The starting design is a 114-residue nanobody that sits against the helices and nearby loops of a flowering-plant target, a leucine-rich repeat-containing N-terminal plant-type domain-containing protein. All structures and outcomes here are computed predictions, untested by experiment.

Target: MRKHHKKLVLALLSLVAVVFSATDPNDFAILQAFRGGLENPELLEWPANDDDPCGQSWKHVFCSGLRVAQIQVQNMSLKGVLPQNLNQLTKLQRLGLQKNQFTGALPSLSGLSELQSVYLDANQFD

Starting nanobody: QVQLQESGGGLVQAGGSLRLSCAASGSISSFPYTGWYRQAPGKQREFVAISTDTVTAYAGSVKGRFTISRDNAKNTVYLQMNSLEPEDTAVYYCNVYESGLKYWGQGTQVTVSA

Here is the predicted structure of the unmutated complex.
Amino acid sequence: MRKHHKKLVLALLSLVAVVFSATDPNDFAILQAFRGGLENPELLEWPANDDDPCGQSWKHVFCSGLRVAQIQVQNMSLKGVLPQNLNQLTKLQRLGLQKNQFTGALPSLSGLSELQSVYLDANQFD
Amino acid sequence: QVQLQESGGGLVQAGGSLRLSCAASGSISSFPYTGWYRQAPGKQREFVAISTDTVTAYAGSVKGRFTISRDNAKNTVYLQMNSLEPEDTAVYYCNVYESGLKYWGQGTQVTVSA
């Protein structure tokens, strides 16, 4: 009895490392691509060890349920390039990028059927 | 039901390269979302790379030096680490997202000496 009970407990402990992700993993990956394209990503104040943007730790990110719905980073002195797959945030409603130092090509926004507003002015896009 | 085992770590001089492997076993039907994280002594674990079926992304500190890849036939994910620096010294962990759950490996030590 005790040996079987201890083996069961040890087996359960080896399986406990499972964590359910709340935010859609593709939306998370795209936000990491956004962060990875910046020269100064520390200004976002996004945590290094968190994978739940729809929680409360990712400033300037707002969600509808478990999907990223808004990115609001206007007037933050951000420098860098945008990820070319940004339009795979398929529930995106608002994109506020104005008054930064973004460079490079604007990514396509095609397919974003819920997009309501995009602000891109006062940047250095091609 | 998914077990992950990292390998390929070790001691390497600055400027060198290592390839880490993350082998998955158990009830895994596909390899849709995989990531690499690292933890240096006394620090919190931090994001390194993620690969999904449509997106690949890297932390800015490793972009251009590290490459995530996968071999779905072998249920294995790789992290090719080039131009290693002492600041890359850490335990490296892989994770897999499967059926709404996230699984972690036990880690492999990478040490980069000056």

Numbering runs sequentially along each chain, with no antibody scheme. CDR2 lays Ile50, Val55 and Ala57 across the target's helical face from Phe28 to Ala33, while Thr52 and Thr54 hydrogen-bond to target Asn26 and Gln88, respectively. Tyr33 of CDR1 rests on target Pro25, and framework Phe47 makes a backbone hydrogen bond with target Ala48. CDR3 follows the target's Val18 to Ser21 stretch, and its Lys102 forms a salt bridge with target Asp51.

Once isoleucine is put in place of Val55, the predicted interaction is undermined. Isoleucine keeps valine's contacts with target Ala29 and Ile30 and also reaches Asn26, so the contacts do not explain the loss. The starting design remains the running best.

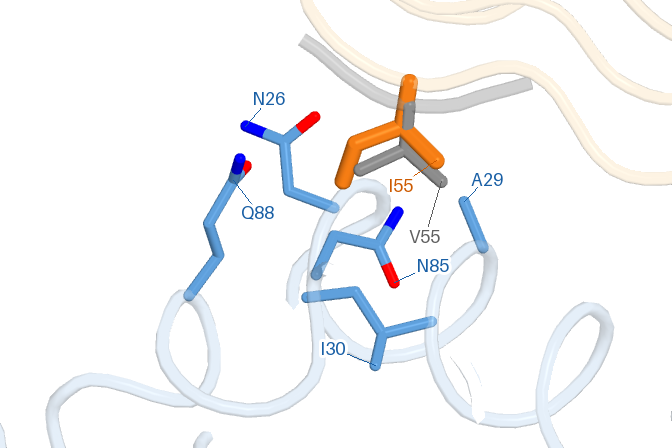
Isoleucine in place of Val55 near target Asn26, Ala29 and Ile30, with the old side chain gray, the new one orange and target residues blue. Only one of the repeated predictions is pictured each time, with dashes for its possible hydrogen bonds; the discussion ignores those that don't recur across predictions.

With tryptophan in place of Tyr33 and phenylalanine in place of Leu101, the computed outcome is a loss. Tryptophan still rests on target Pro25, but residue 101 trades target Val18 and Phe20 for Val19, and binder Thr54 loses its bond to Gln88. The added bulk may shift the binder, though neither swap can be singled out.

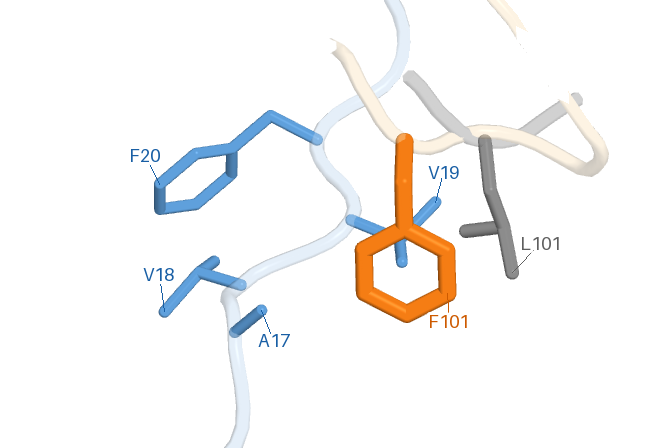
Phenylalanine in place of Leu101, beside target Val18, Val19 and Phe20.

The candidate with leucine in place of Tyr33 and glycine in place of Lys102 is predicted to bind far worse. It has no reliable pose to inspect. Glycine cannot keep the salt bridge to target Asp51, a plausible cause, but the ring against Pro25 goes too.

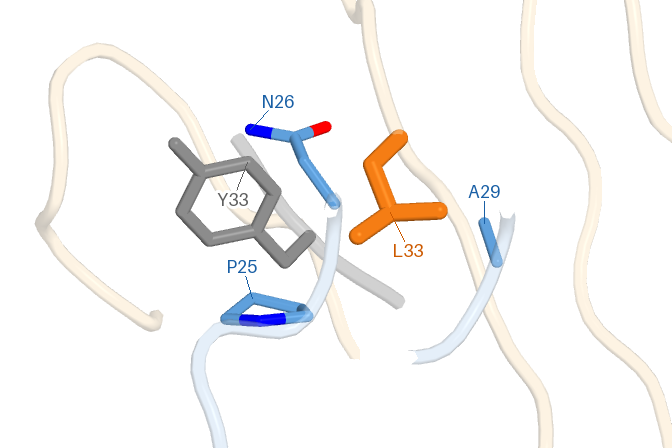
Leucine in place of Tyr33, near target Pro25, Asn26 and Ala29.

Once valine stands in place of Ala59, the modelled interaction is strengthened. Neither side chain at this CDR2 position holds a steady contact with the target, so the gain has no visible explanation at the interface. Val59 is carried forward.

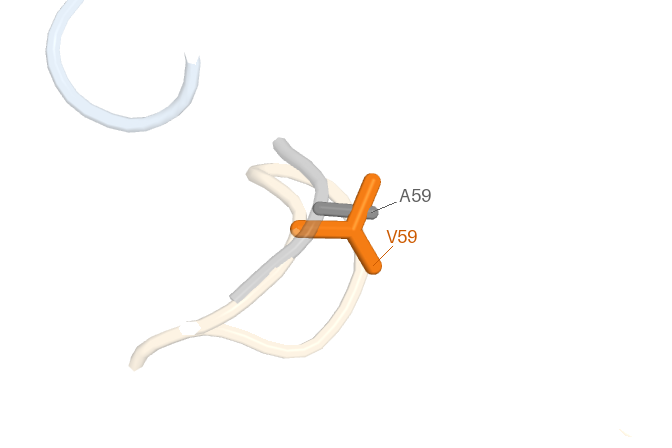
Valine in place of Ala59, with no target residue close enough to draw.

The predicted outcome of asparagine in place of Tyr33 and serine in place of Asp53 is an improvement. Asparagine still lies against target Pro25, so that contact needs no aromatic ring, and serine in CDR2 only grazes Asn26, as aspartate does. Binder Thr54 gains a hydrogen bond to Asn26. In CDR3, Tyr97 moves from target Ser21 to Ala22, Leu101 leaves Phe20, and Lys102 loses its backbone bond to Val19. The binder may be settling toward the helix, and both swaps join the running best.

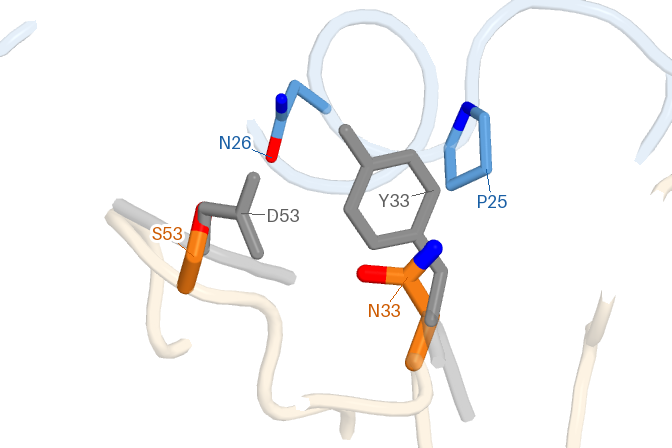
Asparagine in place of Tyr33 and serine in place of Asp53, beside target Pro25 and Asn26.

The candidate with leucine in place of Ile50 is expected to bind far worse. Isoleucine sits against target Phe28 and Ala29, whereas the leucine version finds no convincing placement. The two are alike in size and hydrophobicity, which suggests that the position of the branch matters here.

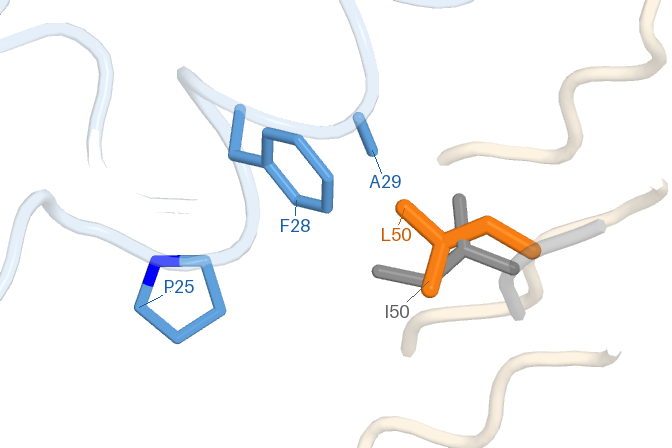
Leucine in place of Ile50, near target Pro25, Phe28 and Ala29.

With arginine in place of Thr54 and valine in place of Ala57, the predicted interaction is weakened. Valine adds target Ala29 to its contacts with Gln32 and Ala33, and the framework gains contacts with Asn49 and Asp51. Arginine bonds to the backbone of target Gln88 but gives up the hydrogen bond to Asn26 and approaches target Arg67. That lost bond and the charge repulsion may outweigh the gains.

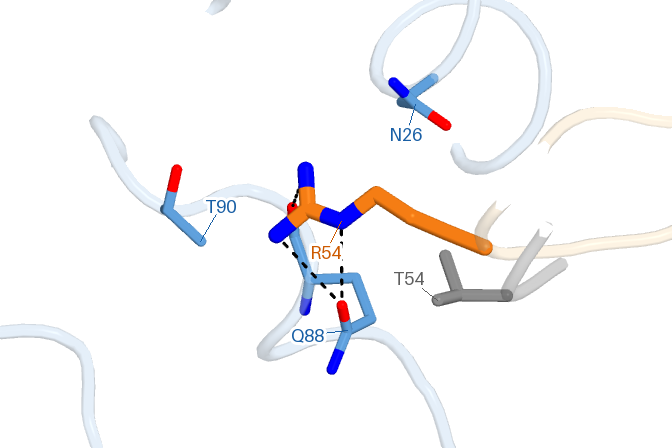
Arginine in place of Thr54, near target Asn26, Gln88 and Thr90.

The computed outcome of arginine in place of Ile50 is a large loss. Arginine keeps target Ala29 and hydrogen-bonds to Gln32, but abandons Phe28. Binder Phe47 also loses Phe28 and its backbone bond to Ala48, and Thr54 loses its bond to Asn26. A long, charged side chain seems to disrupt this hydrophobic patch.

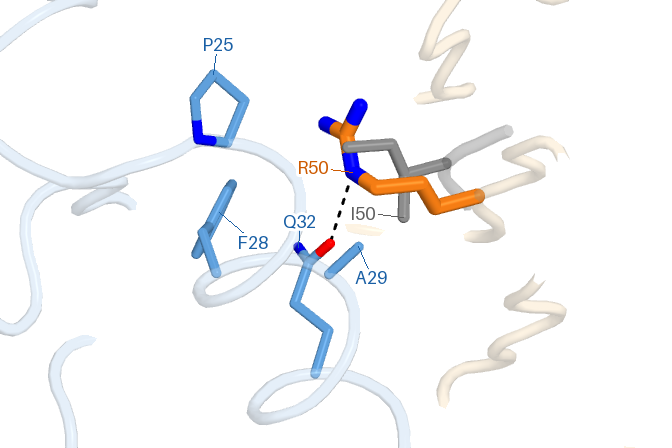
Arginine in place of Ile50, near target Phe28, Ala29 and Gln32.

The candidate with glutamine in place of Tyr97 and asparagine in place of Lys102 is predicted to bind far worse. No dependable pose emerges. The swaps remove both a ring lying on target Ala22 and Pro25 and the charge paired with Asp51, and either could matter.

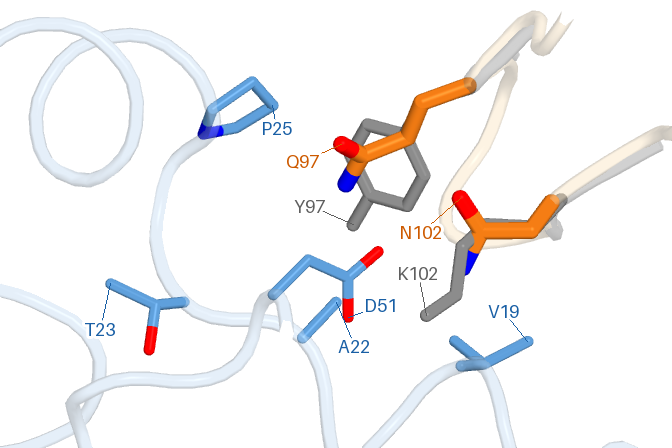
Glutamine in place of Tyr97 and asparagine in place of Lys102, laid onto the earlier pose near target Ala22, Pro25 and Asp51.

Once aspartate is put in place of Thr54, the modelled interaction stays about as in the running best. It keeps the hydrogen bond to target Asn26 and drops the one to Gln88, suggesting that the latter is dispensable. Thr54 is retained.

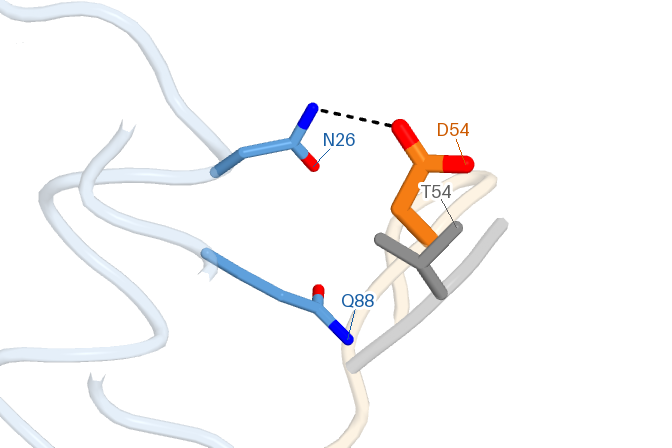
Aspartate in place of Thr54, beside target Asn26 and Gln88.

With glycine in place of Tyr58 and phenylalanine in place of Leu101, the predicted outcome is a large loss. Tyr58 in CDR2 brushes target Gln32 and Gly36, and glycine only Gly36, while residue 101 stays in light contact around Val18. Such marginal contacts explain little, though glycine might loosen the binder's own structure.

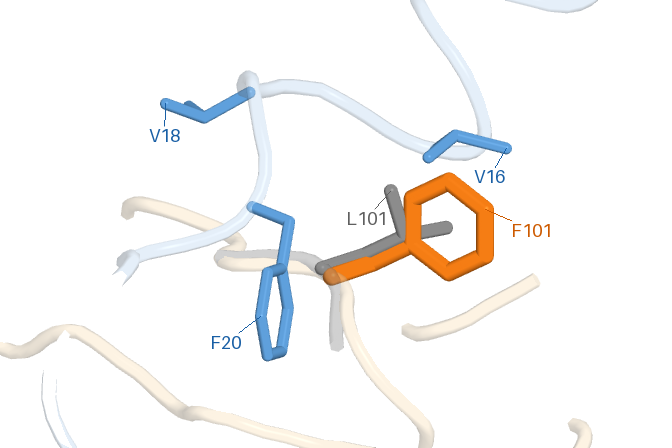
Phenylalanine in place of Leu101 near target Val16, Val18 and Phe20, with the old binder laid onto the new pose.

The candidate with arginine in place of Val55 and aspartate in place of Gly100 is expected to bind far worse. Its placement is uncertain. Arginine probably suits valine's nonpolar site on target Ala29 and Ile30 poorly, but replacing the flexible CDR3 glycine that skims Val19 could also contribute.

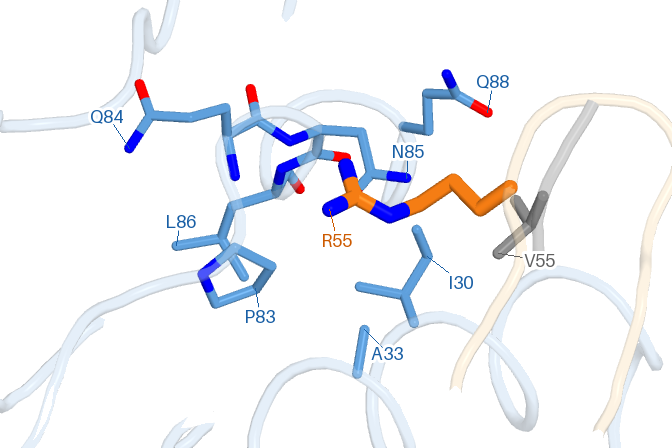
Arginine in place of Val55, laid onto the earlier pose near target Ile30, Ala33, Asn85 and Gln88.

Once glutamine stands in place of Thr54 and methionine in place of Lys102, the predicted interaction is severely undermined. There is no trustworthy pose to show whether glutamine keeps threonine's bonds to target Asn26 and Gln88. Methionine offers much of lysine's length without its charge, so losing the Asp51 salt bridge is a likely factor.

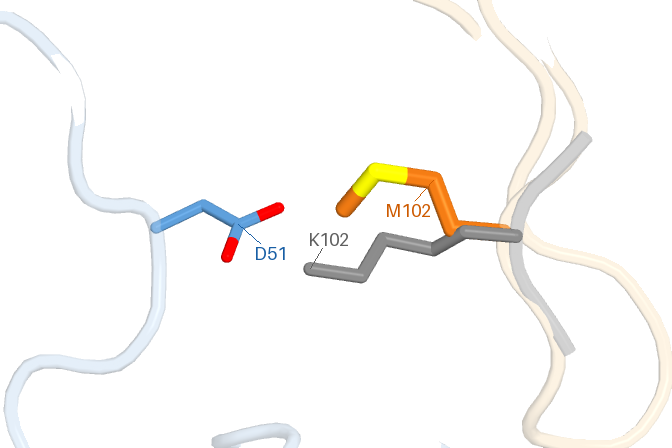
Methionine in place of Lys102, laid onto the earlier pose beside target Asp51.

The computed outcome of proline in place of Tyr58 and arginine in place of Leu101 is a large loss. The original residues only skim the target, at Gln32 and Gly36 and at Val18 and Val19, and the candidate has no settled pose. Proline may distort the backbone, or arginine may sit badly beside the valines.

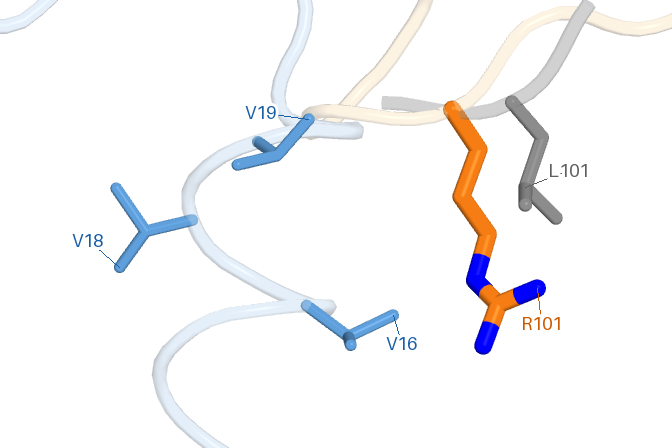
Arginine in place of Leu101, near target Val16, Val18 and Val19.

The candidate with asparagine in place of both Thr54 and Lys102 is predicted to bind far worse. It cannot be placed reliably. Asparagine could in principle still bond to target Asn26, as the similarly shaped aspartate does, so suspicion falls more on the missing charge opposite Asp51.

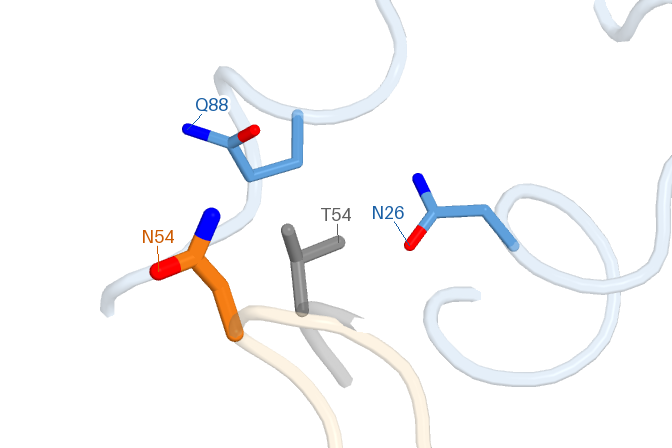
Asparagine in place of Thr54, beside target Asn26 and Gln88.

With isoleucine in place of Val55 and arginine in place of Glu98, the modelled interaction is strengthened. Isoleucine keeps target Ala29 and Ile30 and adds Asn26 and Gln88, while binder Tyr97 leaves Ala22. Residue 98 in CDR3 has no steady contact before or after. Because isoleucine alone fares worse in the starting design, the gain may depend on the charge reversal or on the swaps adopted since. Both are kept.

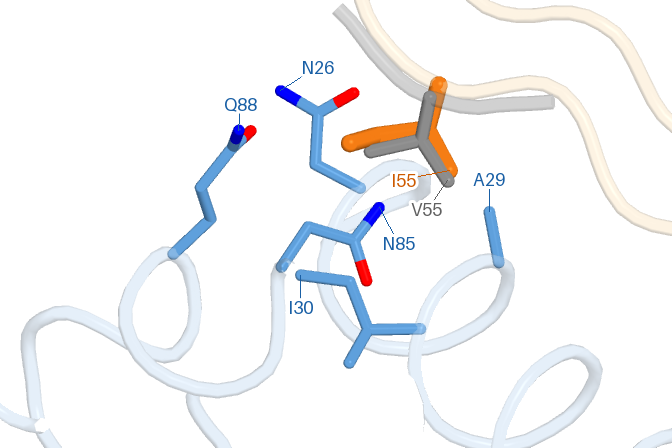
Isoleucine in place of Val55, near target Asn26, Ala29, Ile30 and Gln88.

This candidate is the overall best, carrying Asn33, Ser53, Ile55, Val59 and Arg98. Its interface is confidently modelled, and it is predicted to bind far better than the starting design.

Final nanobody: QVQLQESGGGLVQAGGSLRLSCAASGSISSFPNTGWYRQAPGKQREFVAISTSTITAYVGSVKGRFTISRDNAKNTVYLQMNSLEPEDTAVYYCNVYRSGLKYWGQGTQVTVSA

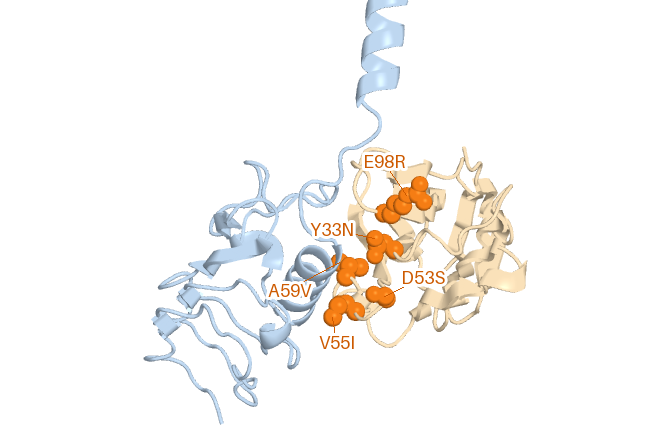
The whole final complex, with the target pale blue, the binder pale orange and side chains that differ from the start as orange spheres.

The predictions favor a binder that covers the target's helical face with well-fitted nonpolar side chains: Phe47 and Ile50 on target Phe28, valine or, in the right setting, isoleucine at 55 on Ala29 and Ile30, and Ala57 on Gln32 and Ala33. Around these they favor short hydrogen-bonding residues at 52 and 54 for target Asn26, Asn33 and Tyr97 against Pro25, and a positive charge at 102 facing Asp51, although that lysine is only ever replaced alongside another swap. They disfavor leucine or arginine at 50, and combinations that put arginine at 54 or 55, replace Tyr58 or Leu101, or neutralize Lys102. Extra contacts alone do not ensure a predicted gain, and Val59 shows that one can come from a residue with no steady contact at all.